The binder covered a largely helical surface on a bacterial DNA mimic protein DMP19 C-terminal domain-containing protein. Asparagines, glycines, a leucine and a tyrosine formed the middle of this surface, with charged residues on either side. All structures and binding outcomes described here were computed, and none was measured.

Target sequence: MNPGDVVDLVMELESEVNNGGLHQFFYNSSGDSTSDTINALESIGATVFADILRRAASKFPGNMPPRDTMQRRALMQEKLPRADVFRDLDKEFLAYPEDLSGLIAAYKRQFPNVAFRAREEI

Starting minibinder, 66 residues: MTPAEKVYAAFKRDIERDDPRYVFFLYLGRLRMAYQLARDDGDDQAAADFFQAAIDVVEYYKENYL

The predicted pose of the binder on its target:
């Protein structure tokens, strides 16, 4: 996975969780890349955040959400119908147990020749 | 520092280091989530602290970036 994708996946996870928690992350297309997002967190050294997302993923049958968005949404509606299933993990994530912005910045400095995407604006 | 004070301090740090509009909306979302989680726990003081921090974020952004 190239460094640009690593940073993009981590920032998308952060944005989704801060806006609507882990439920929103899995419900939206960001959840298609759950496995890659775990690997991206490990690559920047965000091992506590990676563990949080891995434990959240383990709530799905087969210990990983389906890659297909519509299949994953249907599964969430059937087996994980309440967003509060992720409440404790949301609390862990939003306590920011690691300096995530600092880890992203340090990772970017390892690749000075890569043009990282500007943050999206709302 | 209270949890809300820690979030506000992180906001003040990050808004100087990154795109201020992105940081503003990120921290409003984070504080809204923290508020709701505190309410669900019945922790009225923490909820009030997070609510006030959200007001402080809005006021800071208006004064310095709008």

The binder's second helix supplied most of the interface. Its L26, R30, R32 and M33 met the target around E14, N18, N19, G20, L94 and Y96, while its L37 and D41 reached target R87 and K91. Elsewhere, binder D18 and Y22 engaged target R119, and D14 in the first helix hydrogen-bonded to target S101. Each trial introduced mutations into the template, meaning the best design up to that point.

## Trial 1: R30M/L37E

Two residues changed in the binder's second helix. R30 had rested against target N18 and Y96, with a backbone hydrogen bond to N18, and L37 had lain along target R87 and K91. Predicted affinity fell sharply, and the variant could not be placed reliably on the target. Losing arginine's polar tip or putting a charge at a packing position could each have been responsible.

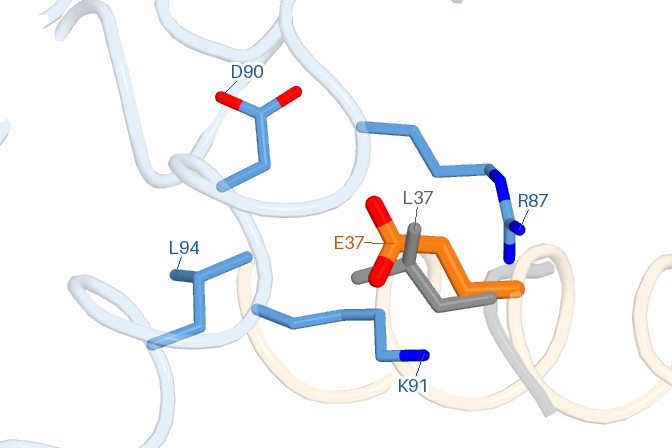
L37E is laid onto the template's pose, with the old side chain in gray, the new one in orange, and target R87, D90, K91 and L94 in blue. Each close-up shows one of several predicted models, with close polar atoms joined by dashes; the discussion ignores those that don't recur across predictions.

## Trial 2: G29A

G29, in the binder's second helix, only grazed target N18. With alanine there, predicted binding was stronger, and this variant became the template. A29 fitted against target N18 and N19, and binder R17 gained a salt bridge to target D99 and a hydrogen bond to S101, although binder R30 lost its backbone bond to N18. The added methyl group may have filled a small gap, and replacing flexible glycine probably steadied the helix.

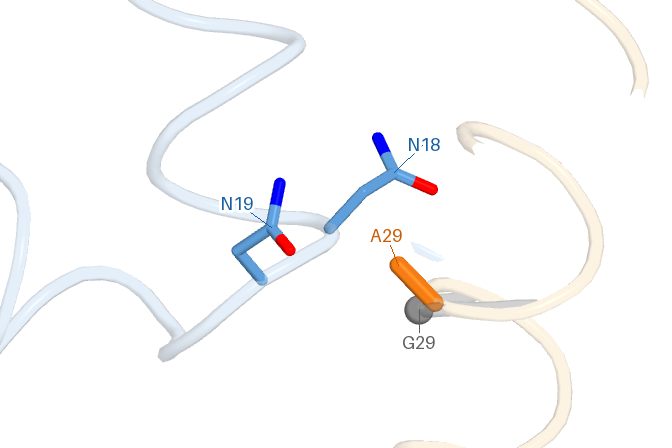
G29A is shown beside target N18 and N19.

## Trial 3: D14K/R17H

In the binder's first helix, D14 and R17 both hydrogen-bonded to target S101. R17 also paired with target D99, whose negative charge lay close to that of D14. The double mutant scored far below the template. H17 made no lasting contact, K14 sat near the like charge of target R119, and binder R13 lost its own salt bridge to D99. The likely cost was leaving D99 without these partners while introducing a new repulsion.

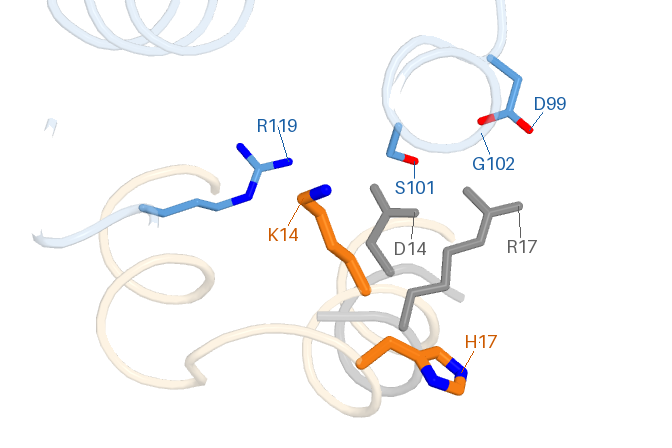
D14K/R17H is shown with target D99, S101, G102 and R119.

## Trial 4: Y27V/A34L

Neither Y27 nor A34, both in the binder's second helix, touched the target consistently. The variant came out ahead in the prediction, and both mutations joined G29A in the template. V27 still made no steady contact, but L34 reached target L94, as did binder R30. Better hydrophobic coverage of L94 is a plausible reason, though neither mutation was tried alone.

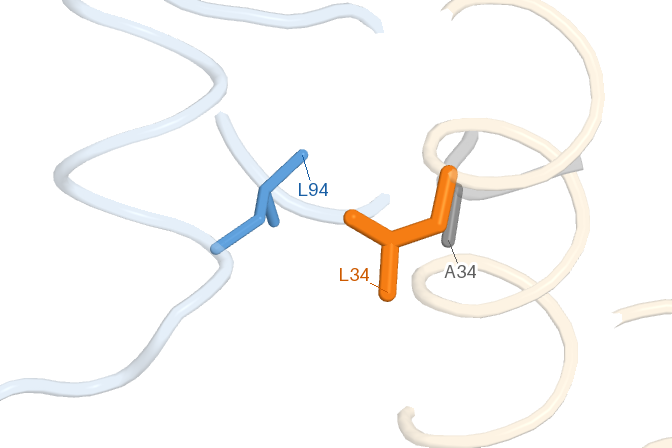
A34L is shown next to target L94.

## Trial 5: D14I/R30W

Binder D14 hydrogen-bonded to target S101, while R30 lay against target L94 and Y96 and hydrogen-bonded to the L94 backbone. Predicted binding was weaker after the pair of mutations. I14 touched S101 without a hydrogen bond, whereas W30 kept the arginine's contacts and added target N18. The lost bond or the lost positive charge may have outweighed the extra packing.

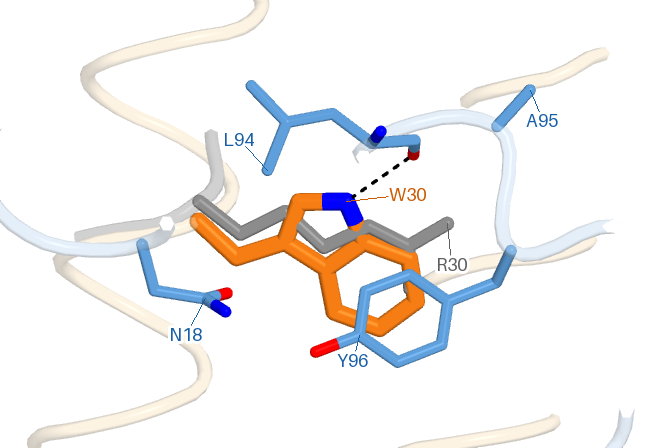
R30W is shown among target N18, L94, A95 and Y96.

## Trial 6: D18E/L37Q

D18, in a binder loop, formed a salt bridge with target R119, and binder L37 leaned on target R87 and K91. This variant came out far behind in the prediction, with no dependable binding arrangement. Since D18E preserved the charge, the polar glutamine at a packing position seems the likelier cause, although the longer acid could also have fitted poorly.

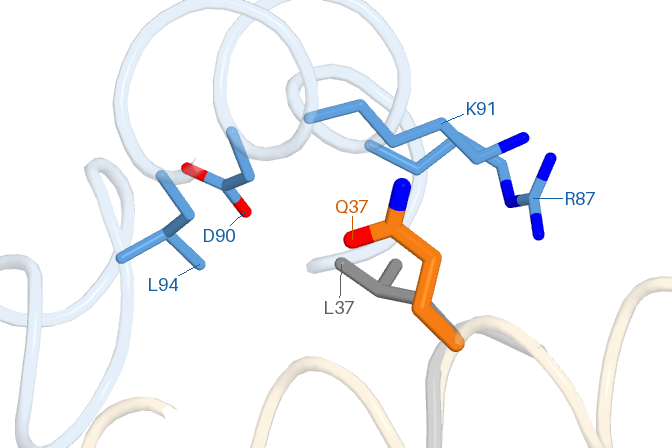
L37Q is overlaid on the template's pose near target R87, D90, K91 and L94.

## Trial 7: A29E

Binder A29 sat against target N18 and N19. Glutamate left predicted affinity essentially unchanged, so the template kept alanine. E29 retained both contacts and added a hydrogen bond to N19. Such a bond may bring little net benefit when both partners must give up bonds to water to form it.

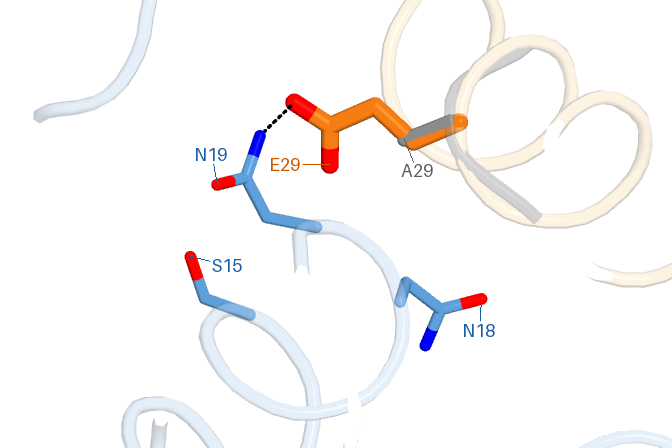
A29E is shown with target S15, N18 and N19.

## Trial 8: M33E

Binder M33 lay over target G20 and L94, in the middle of the site. Predicted affinity fell steeply with glutamate, and no convincing complex emerged. A glycine and a leucine offer little to compensate a buried negative charge, which probably made the acid a poor substitute for methionine.

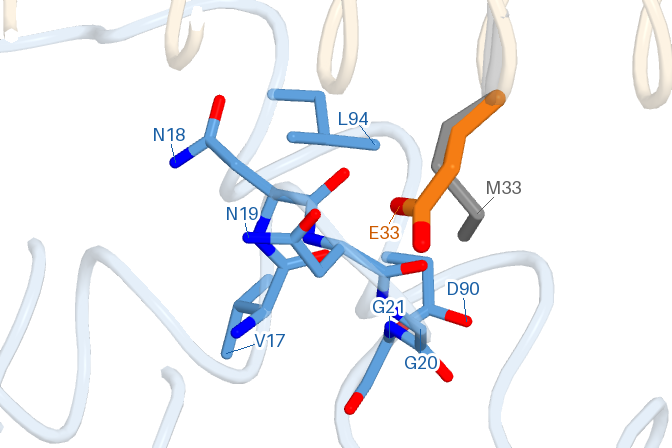
M33E is laid onto the template's pose among target V17, N18, N19, G20, G21, D90 and L94.

## Trial 9: A29S/M33I

One helical turn apart on the binder, A29 contacted target N18 and N19, and M33 contacted target G20 and L94. The variant scored level with the template and was not kept. S29 only brushed the asparagines, while I33 held the methionine's contacts and added N18. Both changes may have been neutral, or a loss at one position may have offset a gain at the other.

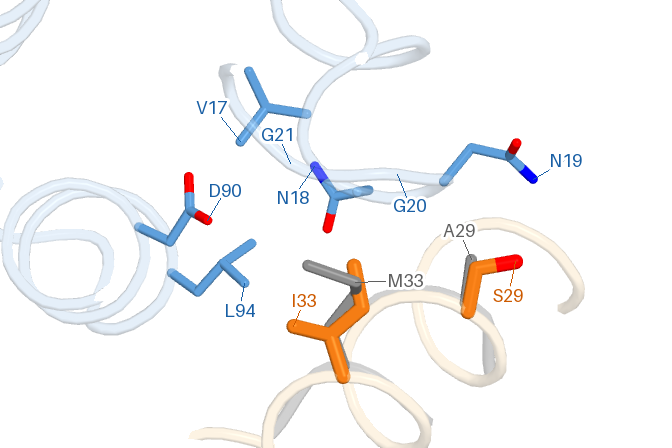
A29S/M33I is shown with target residues including N18, N19, G20 and L94.

## Trial 10: R30N/L37I

Binder R30 engaged target L94 and Y96, and binder L37 spanned target R87 and K91. Predicted binding was much weaker with these replacements. The binder shifted, leaving N30 touching only L94 and I37 only K91. Binder R17 also lost its hydrogen bond to target S101, and packing loosened at target R119 and N19. The shorter asparagine or the differently branched isoleucine may have changed how the whole helix was seated.

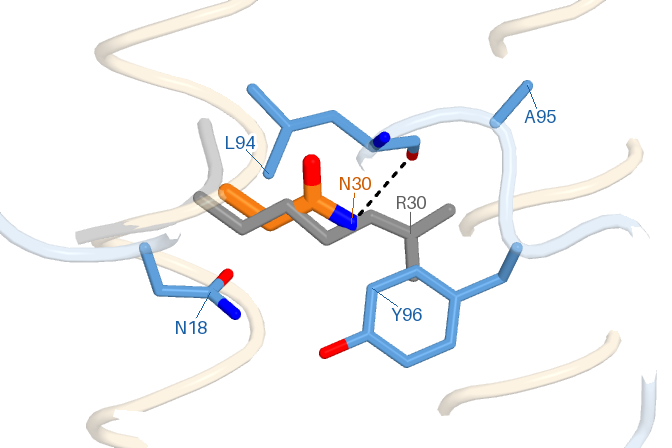
R30N is shown beside target N18, L94, A95 and Y96.

## Trial 11: M33Y

Tyrosine replaced binder M33, which had covered target G20 and L94. Predicted affinity held steady, and methionine stayed in the template. Y33 kept those contacts, reached target G21 and hydrogen-bonded to target D90. Meanwhile, binder R30 traded its bond to the L94 backbone for bonds to target N18 and Y96. The site apparently had room for a larger uncharged side chain, though the added contacts brought no clear advantage.

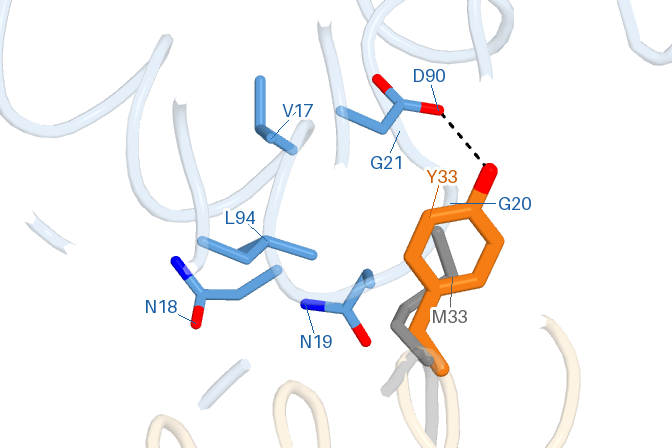
M33Y is shown with target residues including G20, G21, D90 and L94.

## Trial 12: R30M

Binder R30, which lay along target L94 and Y96 and bonded to the L94 backbone, was now changed alone. The mutant scored far below the template and had no trustworthy placement on the target. Methionine resembles arginine's nonpolar stem but lacks its charged, hydrogen-bonding tip. Together with the tryptophan and asparagine variants, this suggests that the position needed both reach and a hydrogen-bond donor, and perhaps the charge too.

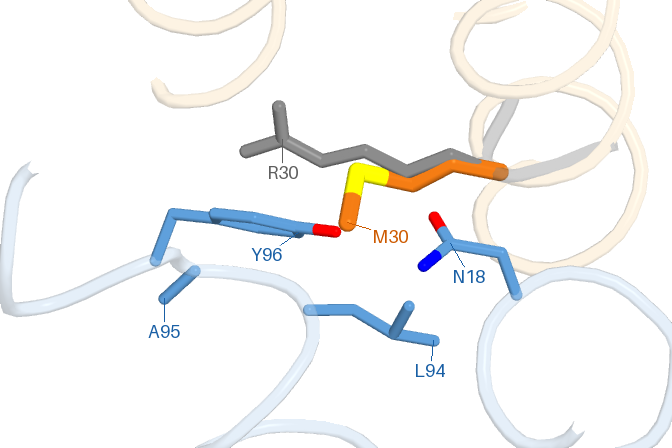
R30M is overlaid on the template's pose with target N18, L94, A95 and Y96.

## Trial 13: L37K

Binder L37 nestled against target R87 and K91. With lysine in its place, predicted binding was far weaker, and the binder's position became uncertain. Leucine can lie against the carbon stems of basic residues without repelling them, whereas lysine probably brought a positive charge too close to theirs.

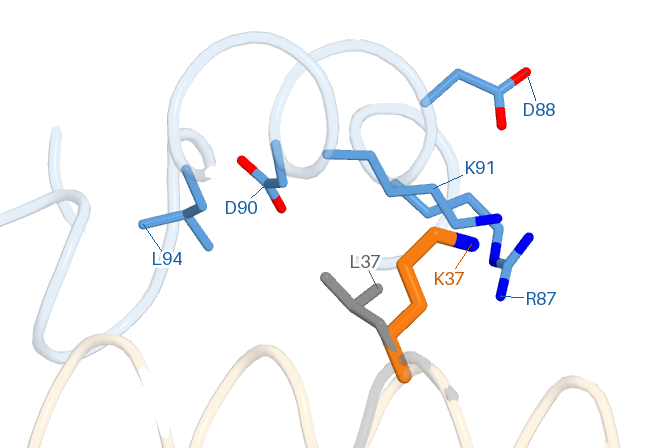
L37K is laid onto the template's pose beside target R87, D88, D90, K91 and L94.

## Trial 14: D18G/L37Y

Binder D18 paired with target R119, and binder L37 contacted target R87 and K91. The double mutant came out about even in the prediction, leaving the template unchanged. G18 lost touch with the target, but Y37 kept the leucine's partners and hydrogen-bonded to target D90. Binder Y22 also gained contacts with target M11 and E14. These gains may have balanced the missing salt bridge, or that bridge may have contributed little.

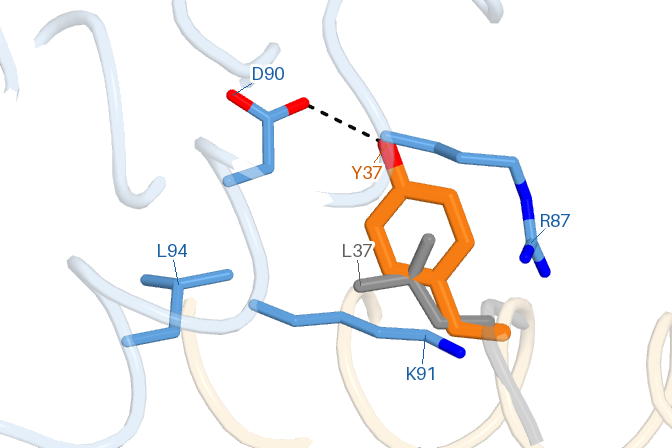
L37Y is shown among target R87, D90, K91 and L94.

## Trial 15: R13Y/L37P

R13, in the binder's first helix, formed a salt bridge with target D99, while L37 in the second met target R87 and K91. Predicted affinity fell a long way, and no reliable bound structure was found. Proline lacks the backbone hydrogen that helical bonding requires, so it may have distorted the second helix. Removing a charged partner of D99 could have added to the damage.

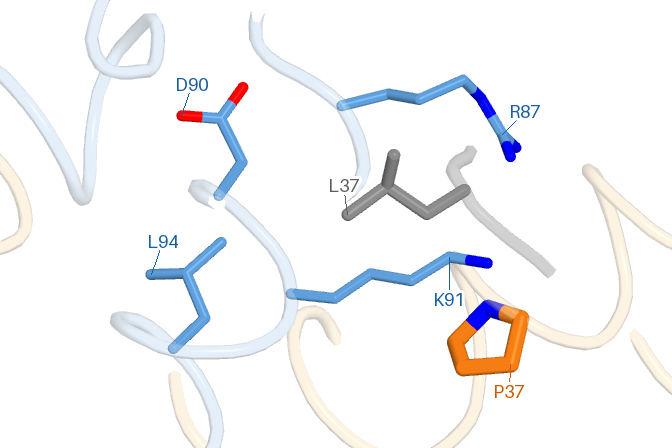
L37P is overlaid on the template's pose with target R87, D90, K91 and L94.

## Trial 16: D41E

D41, in the binder's second helix, formed salt bridges with target R87 and K91. Lengthening it to glutamate made no appreciable difference to predicted binding, and aspartate was retained. E41 lay against K91 and kept that bridge, but lost R87 and approached the negative charge of target D88. Elsewhere, binder Y22 bonded to target E14 and M33 reached target N19. These small gains and losses seem to have cancelled out.

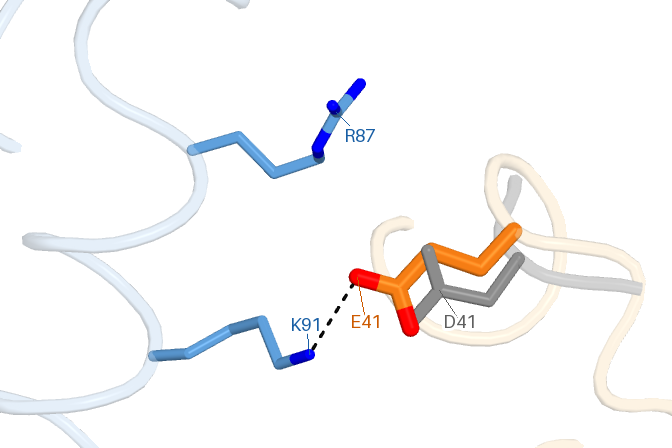
D41E is shown next to target R87 and K91.

## Trial 17: A29Y

Binder A29, in contact with target N18 and N19, gave way to a much larger tyrosine. The variant scored on a par with the template and was not adopted. Y29 still met both asparagines and, along with binder Y22, reached target I122. Tolerance of such different side chains suggests that this position opened toward solvent.

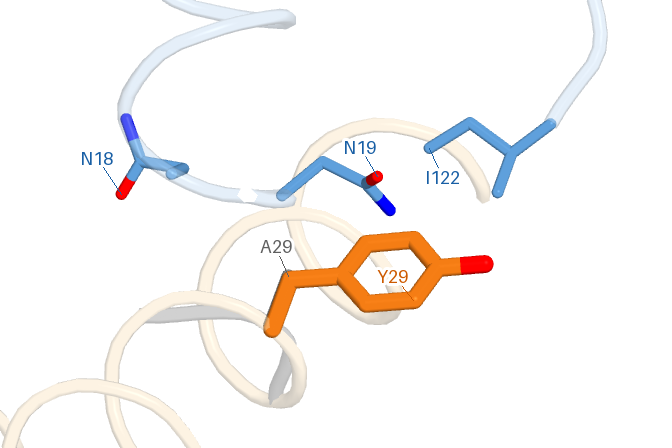
A29Y is shown with target N18, N19 and I122.

## The resulting design and the target's preferences

The best design overall was G29A/Y27V/A34L, from trial 4. Its predicted binding was far stronger than that of the starting design, and its interface was modelled with confidence.

Final sequence: MTPAEKVYAAFKRDIERDDPRYVFFLVLARLRMLYQLARDDGDDQAAADFFQAAIDVVEYYKENYL

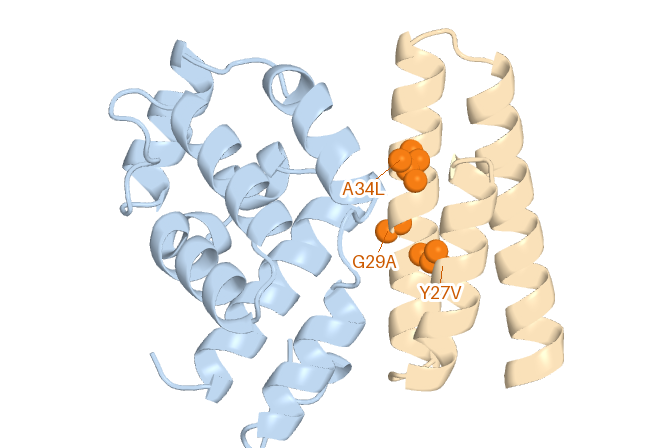
The final complex is shown with the target in pale blue, the binder in pale orange, and the side chains that differ from the start as orange spheres.

The predictions favored a binder whose second helix covers the target from N18, N19 and G20 across to L94 and Y96. At binder position 29, alanine was preferred to glycine, and larger residues added nothing clear. Position 30 did best with arginine, while position 33 suited an uncharged, largely hydrophobic side chain such as methionine or tyrosine. Leucine at 34 extended the coverage of target L94, although its benefit was seen only together with Y27V. Binder Y22, L26 and R32 also contacted the target but were never varied.

At the edges, the predictions favored leucine at binder position 37 and either acid at 41, facing target R87 and K91. Tyrosine at 37 was tolerated alongside D18G. They also supported keeping binder R13, D14 and R17 opposite target D99 and S101, though that evidence came only from paired mutations.

The clearest changes to avoid were R30M, M33E and L37K, each of which alone greatly weakened predicted binding. Glutamate, glutamine, isoleucine and proline at binder position 37 were also suspect, but each was tried only with a second mutation. On this surface, extra modelled contacts often left predicted affinity where it was, whereas a misplaced charge could be very costly.